# Designing a nanobody against a CoA-binding protein

The target is a CoA-binding protein from Bacteroidota: MEKTTLVLGASPKPDRFAYKAVRSLQRRSIPVIAIGRKDYDLEGIKIRKGKPGDIGPVHTVTLFLNPKNQEEYYDYILSLEPARIIFNPGTWNPAFAEIASKQGIQIVNDCMLIMLNNGKF

The starting nanobody, numbered sequentially along its chain, is: DVQLVESGGGLVQAGGSLGLSCAASGTLSSLNIMGWYRQAPGKQREMVATSFSEGSIGYADSAKGRFTISRDNAKNTVYLQMNSLKPEDTAVYYCNYMEIGPDLSTKDYWGQGTQVTVSS

Backbone model:
Amino acid sequence: MEKTTLVLGASPKPDRFAYKAVRSLQRRSIPVIAIGRKDYDLEGIKIRKGKPGDIGPVHTVTLFLNPKNQEEYYDYILSLEPARIIFNPGTWNPAFAEIASKQGIQIVNDCMLIMLNNGKF
Amino acid sequence: DVQLVESGGGLVQAGGSLGLSCAASGTLSSLNIMGWYRQAPGKQREMVATSFSEGSIGYADSAKGRFTISRDNAKNTVYLQMNSLKPEDTAVYYCNYMEIGPDLSTKDYWGQGTQVTVSS
């Protein structure tokens, strides 16, 4: 399975960090699933609201939510059983990172845009 | 509001070296990505190297092994050392400062650009 990546906190607005992340993944042909605050069709990618149950296998969850806004998603993220979670700048959450790490999930505290640029994604 | 002052461009023979500098001033964010982009005539602007304020560094494939980005956070300045320059490196090089806000919005600031010309 490719590194199918869930962008959690996705936005159709070009000035949002998550927008840049979705577009960067698209340019690299990495499969993207996007979840945000509202449904939107963004250049062939559907941003879906809520916690859809039909998104298929997810390898990587990349977070674009501050720690407070992550709280409602803890159980959802863990239920996806991702191989890793990336905490982007401004999103680091040590309490959740510890919980996820104890379940065998790789924790990455880094900027995914730079990881994509340097081949470490 | 962020202002960028670039320096270091010029004309150099193939195989030579140049160093670029970009100093940021104004209302600066502790979370930012600074970097260098370039645009050759008739081409789209492309990333060359980026540096996250907290340490991570990324390079385009064309820059790996030849270019080094470095950063002085105390001076809010980013540098690009370019070695083994080739004619295809000829471009206007732009400094970028991407501010990352607490709500995870971004705002990009761009320098005026500095011409790098590599003669064969």

Every structure and outcome here is a computed prediction, and no binding has been measured.

## CDR3 and CDR2 side chains

What happens when Met98Ala trims a side chain in the binder's CDR3? Predicted binding is greatly reduced. Met98 rests against the target's Lys20, and with alanine the binder has no reliable placement. A lone methyl group probably cannot cover the lysine's hydrocarbon stem.

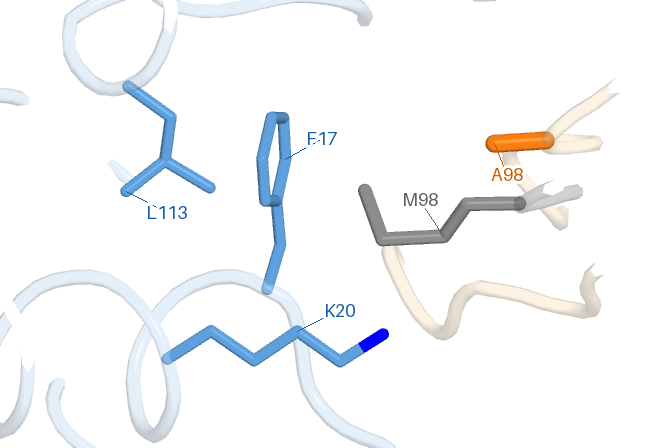
Met98Ala, with the old side chain in gray, the new one in orange and target Phe17, Lys20 and Leu113 in blue. In every panel, a dashed line is a polar contact in that particular model; a bond that most other predictions lack is treated as absent in the text.

How does the binder fare with Ile57Leu and Tyr59Arg in CDR2, plus Leu104Ile in CDR3? Predicted binding is essentially unchanged, so the starting design remains the baseline. Positions 57 and 104 keep their backbone hydrogen bonds to target Asn118 and Phe17, respectively, and position 59 stays peripheral. Ile104 covers much the same target patch as leucine, trading Leu65 for Phe17.

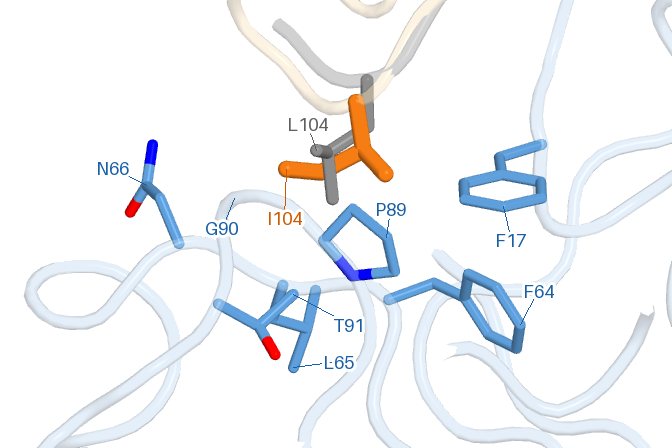
Leu104Ile among target Phe17, Phe64, Leu65, Gly90 and Thr91.

Does a positive charge from Tyr59Lys alone make a difference? This mutant is predicted to bind about as well as the baseline. Tyrosine and lysine both only graze target Asn117 and Asn118, which may explain why such different side chains are interchangeable.

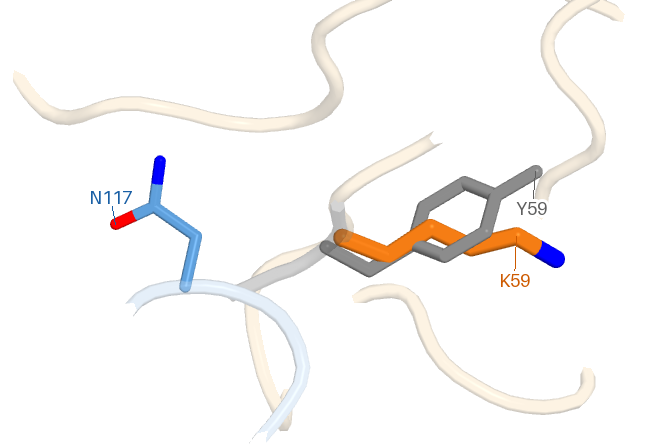
Tyr59Lys beside target Asn117.

What about a bulkier polar residue in CDR2, Ser56His? It is expected to hurt. Histidine keeps serine's hydrogen bond to target Asp110 and its contact with Ile114, and adds packing against Asp110. These contacts do not explain the loss.

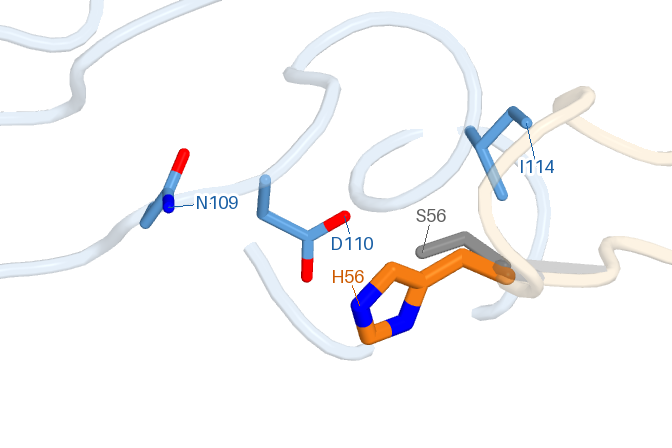
Ser56His with target Asn109, Asp110 and Ile114.

And the same replacement in CDR3, Ser105His? Here predicted binding holds steady. Serine only skims target Asp15 and Arg16, whereas histidine leans on Arg16. The added contact brings no evident gain, and serine stays.

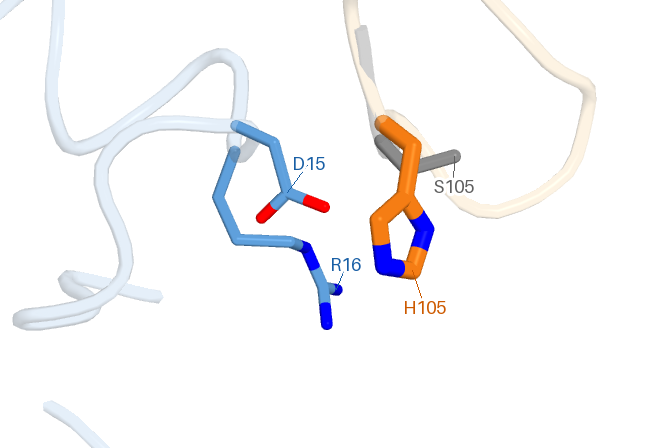
Ser105His near target Asp15 and Arg16.

What does exchanging one ring for another, Phe52His, do in CDR2? The mutant is predicted to bind far more weakly. Phe52 lies against the target's nonpolar Pro89 and Ile114, while the histidine version finds no dependable binding mode. A polar ring is probably a poor match for that surface.

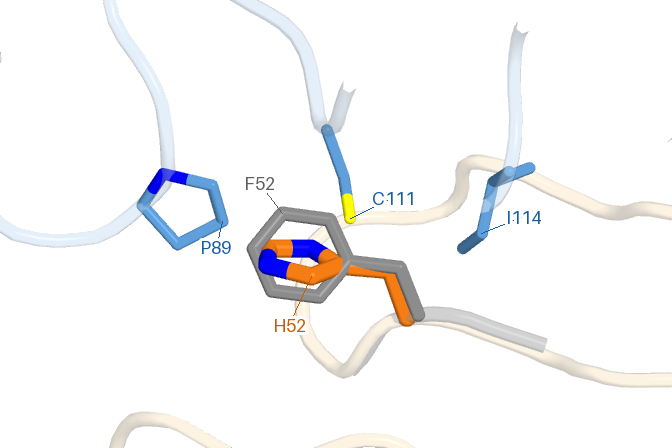
Phe52His with target Pro89, Cys111 and Ile114.

What if Phe52Leu removes the ring altogether? Predicted binding is improved, and this mutant becomes the baseline. Leucine keeps the contact with target Pro89 but gives up Ile114, so the gain is not obvious from the contacts. A smaller side chain that is still hydrophobic may simply fit more comfortably.

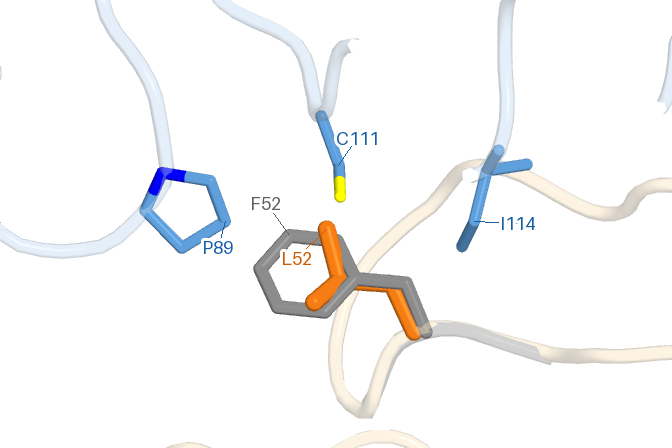
Phe52Leu with target Pro89, Cys111 and Ile114.

## Across the three binding loops

How do Tyr59Arg in CDR2 and Asp103Pro in CDR3 work together? They are predicted to impair binding severely, leaving no trustworthy arrangement of the complex. Asp103 holds target Arg16 through a salt bridge and a backbone hydrogen bond, whereas proline has no charge and restricts the backbone. Since the peripheral Arg59 is tolerated in an earlier mutant, proline is the likelier cause, though it is not tested alone.

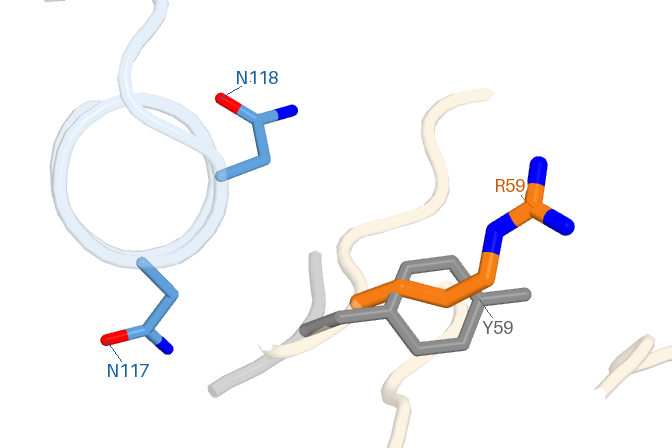
Tyr59Arg beside target Asn117 and Asn118.

What follows from Ile33Ser, a small polar replacement in CDR1? Predicted binding drops sharply. Ile33 sits against target Ile114, and serine makes no lasting contact. A new hydrogen bond from binder Lys64 to the backbone of target Asn118 apparently cannot make up for the lost hydrophobic pairing.

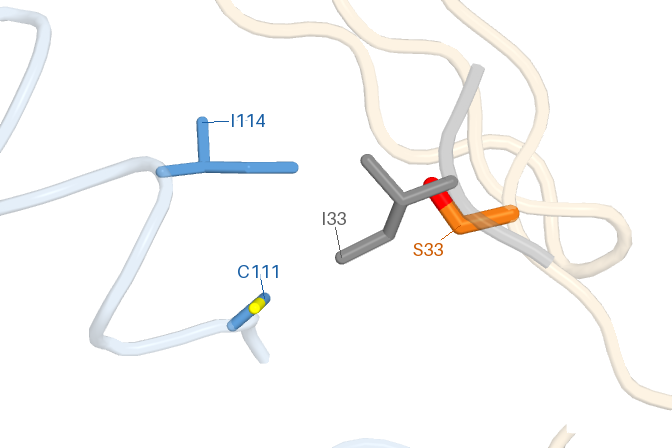
Ile33Ser near target Cys111 and Ile114.

Does adding a methyl group to CDR2 with Gly58Ala matter? The mutant is predicted to bind more tightly, and Ala58 joins the baseline. Glycine only brushes the target helix bearing Ile114, Asn117 and Asn118. Alanine settles against both asparagines, plausibly filling a small gap.

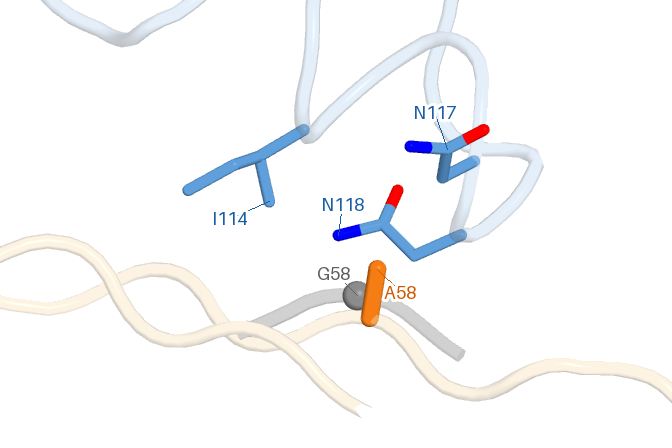
Gly58Ala with target Ile114, Asn117 and Asn118.

What comes of changing CDR3 with Met98Phe, Gly101Leu and Ser105Gly? The combination is expected to help, and all three are carried forward. Phe98 keeps the contact with target Lys20 and also reaches Leu113, although binder Asp108 loses its salt bridge to Lys20. Position 101 still has no stable contact, and position 105 remains marginal. Broader packing by the ring is a reasonable explanation, but no mutant isolates it.

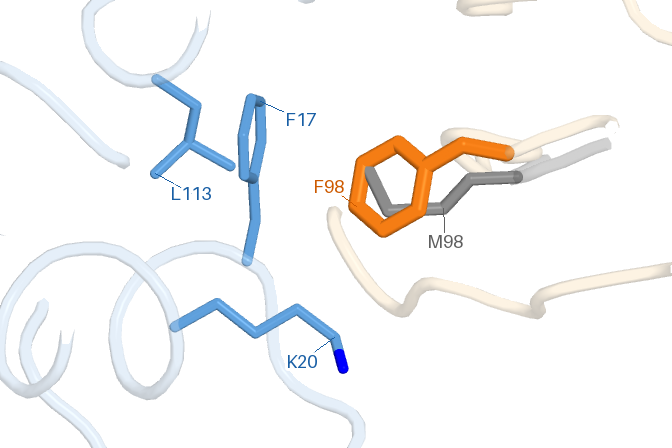
Met98Phe with target Phe17, Lys20 and Leu113.

Where do Leu52Met and Ala58Gln in CDR2, with Thr106Ile in CDR3, take the design? Predicted binding is reduced. Met52 retains target Pro89 but loses Cys111, which Leu52 touches in the current baseline. Gln58 leaves target Asn117 and Asn118 for Ile114 and a hydrogen bond to Asp110, while binder Ser56 loses those same two partners.

Ile106 keeps the backbone pairing with target Asp15 but lacks the hydroxyl for threonine's additional hydrogen bond. Any of these losses could contribute, and new contacts elsewhere do not appear to compensate.

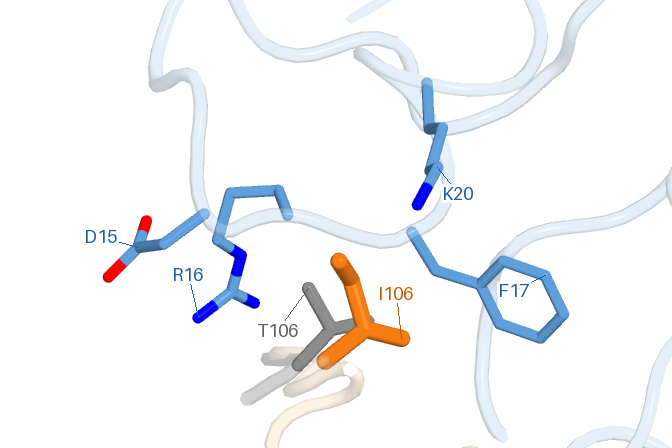
Thr106Ile among target Asp15, Arg16, Phe17 and Lys20.

What is the effect of the adjacent CDR2 replacements Ser51Thr and Leu52Asp? The pair is expected to hurt badly. Position 51 loses only a glancing contact with target Ile114. Asp52, however, gives up leucine's packing against target Pro89 and Cys111 and puts a negative charge near the target's Asp110. Repulsion is a likely contributor, and binder Ser56 also loses its hold on Asp110 and Ile114.

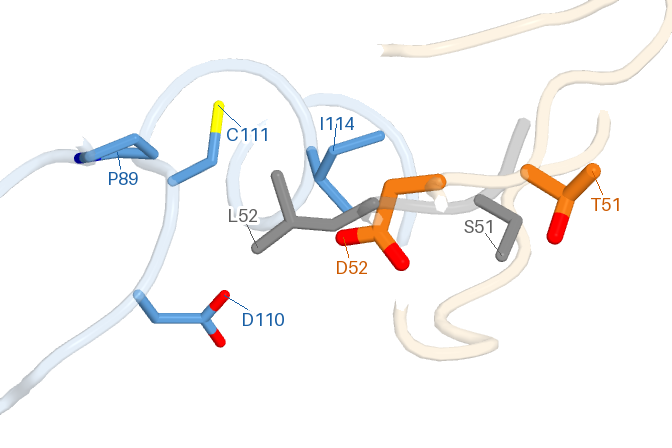
Leu52Asp and Ser51Thr with target Pro89, Asp110, Cys111 and Ile114.

Suppose each loop changes at once, with Leu31Asp in CDR1, Ser56Gly in CDR2 and Ile100Thr in CDR3? This mutant is predicted to bind more weakly, and in a different orientation. In the baseline, Leu31 and Ile100 both touch target Pro89, Ile100 also meets Phe17, and Ser56 bonds to Asp110. Those contacts give way to a salt bridge from Asp31 to target Lys20, with Thr100 against the same lysine. The new charge pair seems a poor exchange for the original interactions.

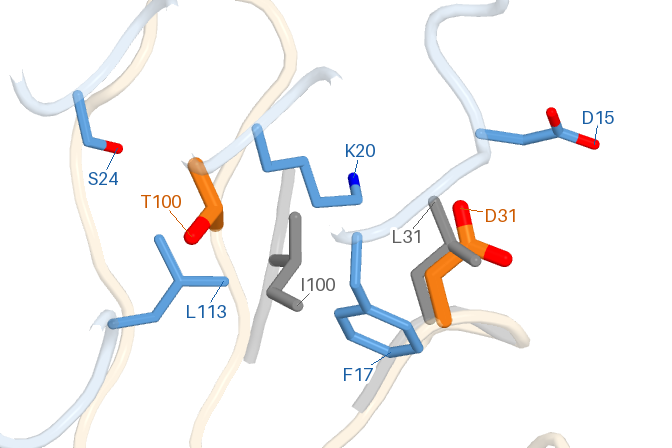
Leu31Asp and Ile100Thr near target Asp15, Phe17 and Lys20, with the old binder laid onto the new pose.

What does Ile100Ala do by itself? It is predicted to impair binding greatly. Isoleucine spans target Phe17 and Pro89, and with alanine no convincing complex emerges. This single replacement suggests that hydrophobic bulk here helps anchor CDR3.

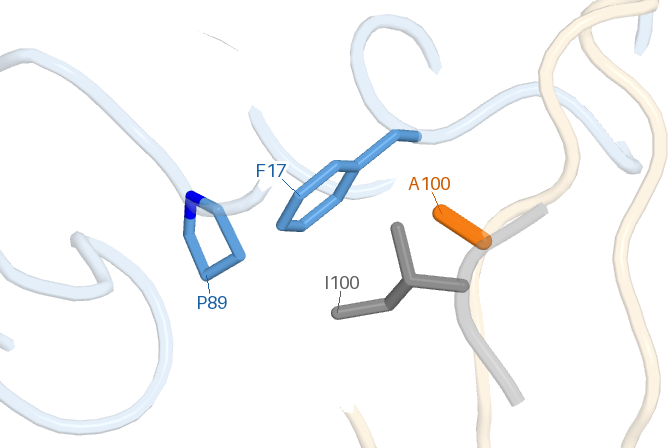
Ile100Ala near target Phe17 and Pro89, with the mutant laid onto the earlier design's pose.

## The interface rim and CDR3

How does the binder respond to Gly55Arg in CDR2 and Glu99Met in CDR3? Together they are predicted to improve binding, and both enter the baseline. Neither original residue has a persistent target contact. Arg55 now just reaches target Lys120, Met99 still has no steady partner, and binder Ser56 stops packing against Ile114. The contacts leave this gain unexplained, and neither replacement can take sole credit.

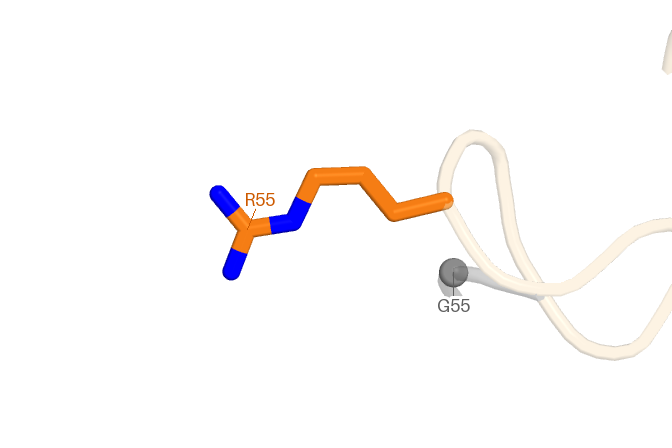
Gly55Arg, with no target residue close enough to be drawn.

What about Ser51Asp in CDR2 alongside Phe98Leu and Asp103Val in CDR3? Predicted binding is much reduced, and the binder cannot be placed with confidence. Valine cannot form Asp103's salt bridge with target Arg16, and leucine offers less surface than Phe98, which now lies against target Phe17 and Lys20. Asp51 also adds a charge where serine grazes the target's nonpolar Ile114. Their shares of the damage cannot be separated.

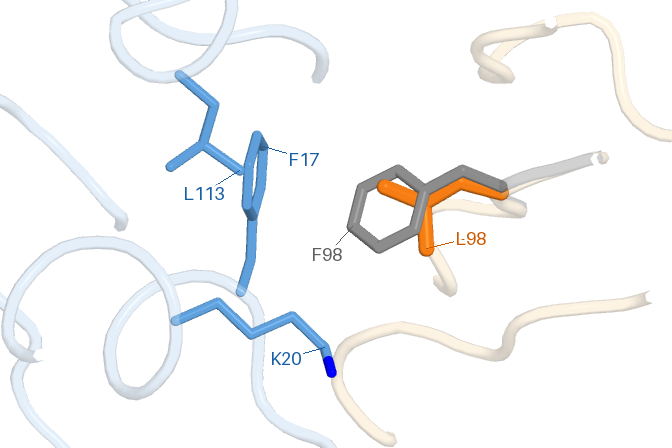
Phe98Leu near target Phe17, Lys20 and Leu113, with the mutant laid onto the earlier design's pose.

What happens when Leu104Pro stiffens CDR3? The mutant is predicted to bind far more weakly. Leu104 pairs its backbone with that of target Phe17 and nestles against Phe64, Leu65 and Gly90. Proline replaces all this with a backbone hydrogen bond to target Arg16. Because isoleucine is tolerated here, proline's missing amide hydrogen and short, constrained ring are the likely problems.

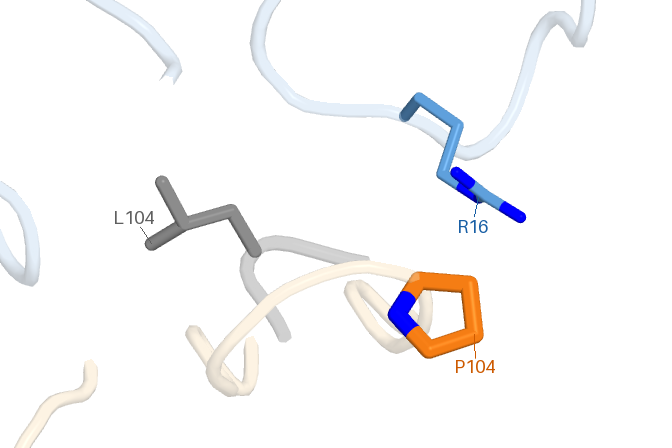
Leu104Pro beside target Arg16, with the old binder laid onto the new pose.

## The whole interface

The best design carries Phe52Leu, Gly55Arg, Gly58Ala, Met98Phe, Glu99Met, Gly101Leu and Ser105Gly. Its interface is modelled with confidence, and it is predicted to bind far more tightly than the starting nanobody.

Its sequence is: DVQLVESGGGLVQAGGSLGLSCAASGTLSSLNIMGWYRQAPGKQREMVATSLSERSIAYADSAKGRFTISRDNAKNTVYLQMNSLKPEDTAVYYCNYFMILPDLGTKDYWGQGTQVTVSS

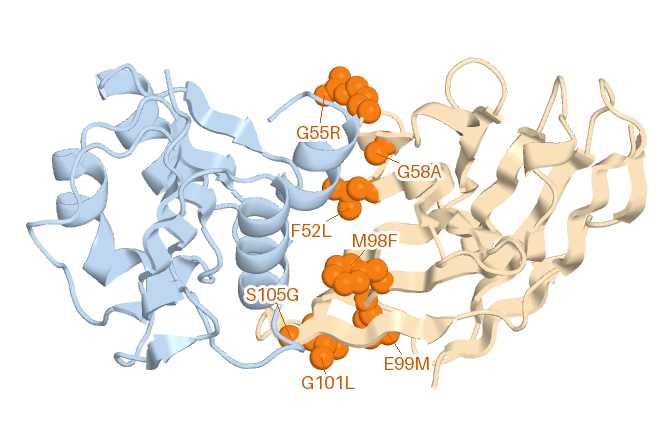
The final complex, with the target in pale blue, the binder in pale orange and the side chains that differ from the start as orange spheres.

The predictions favor hydrophobic cover for the target's Phe17, Pro89 and Ile114, supplied by binder Leu31, Ile33, Leu52 and Ile100. They also favor a large nonpolar side chain at binder position 98 against target Lys20, leucine or isoleucine at 104 against target Phe64 and Gly90, and a compact alanine at 58 beside target Asn117 and Asn118.

Polar contacts surround this packing. Binder Asp103 forms a salt bridge with target Arg16, and the hydroxyls of Ser56 and Thr106 suit target Asp110 and the Asp15 backbone, respectively. The binder's backbone adds hydrogen bonds at 57, 103, 104 and 106, while positions 59 and 105 appear tolerant of change.

In the binder, the predictions argue against alanine at 98 or 100, polar residues at 33 or 52, histidine at 56 and proline at 104. Combined mutants suggest, less directly, avoiding both the loss of Asp103 and a negative charge next to the target's Asp110.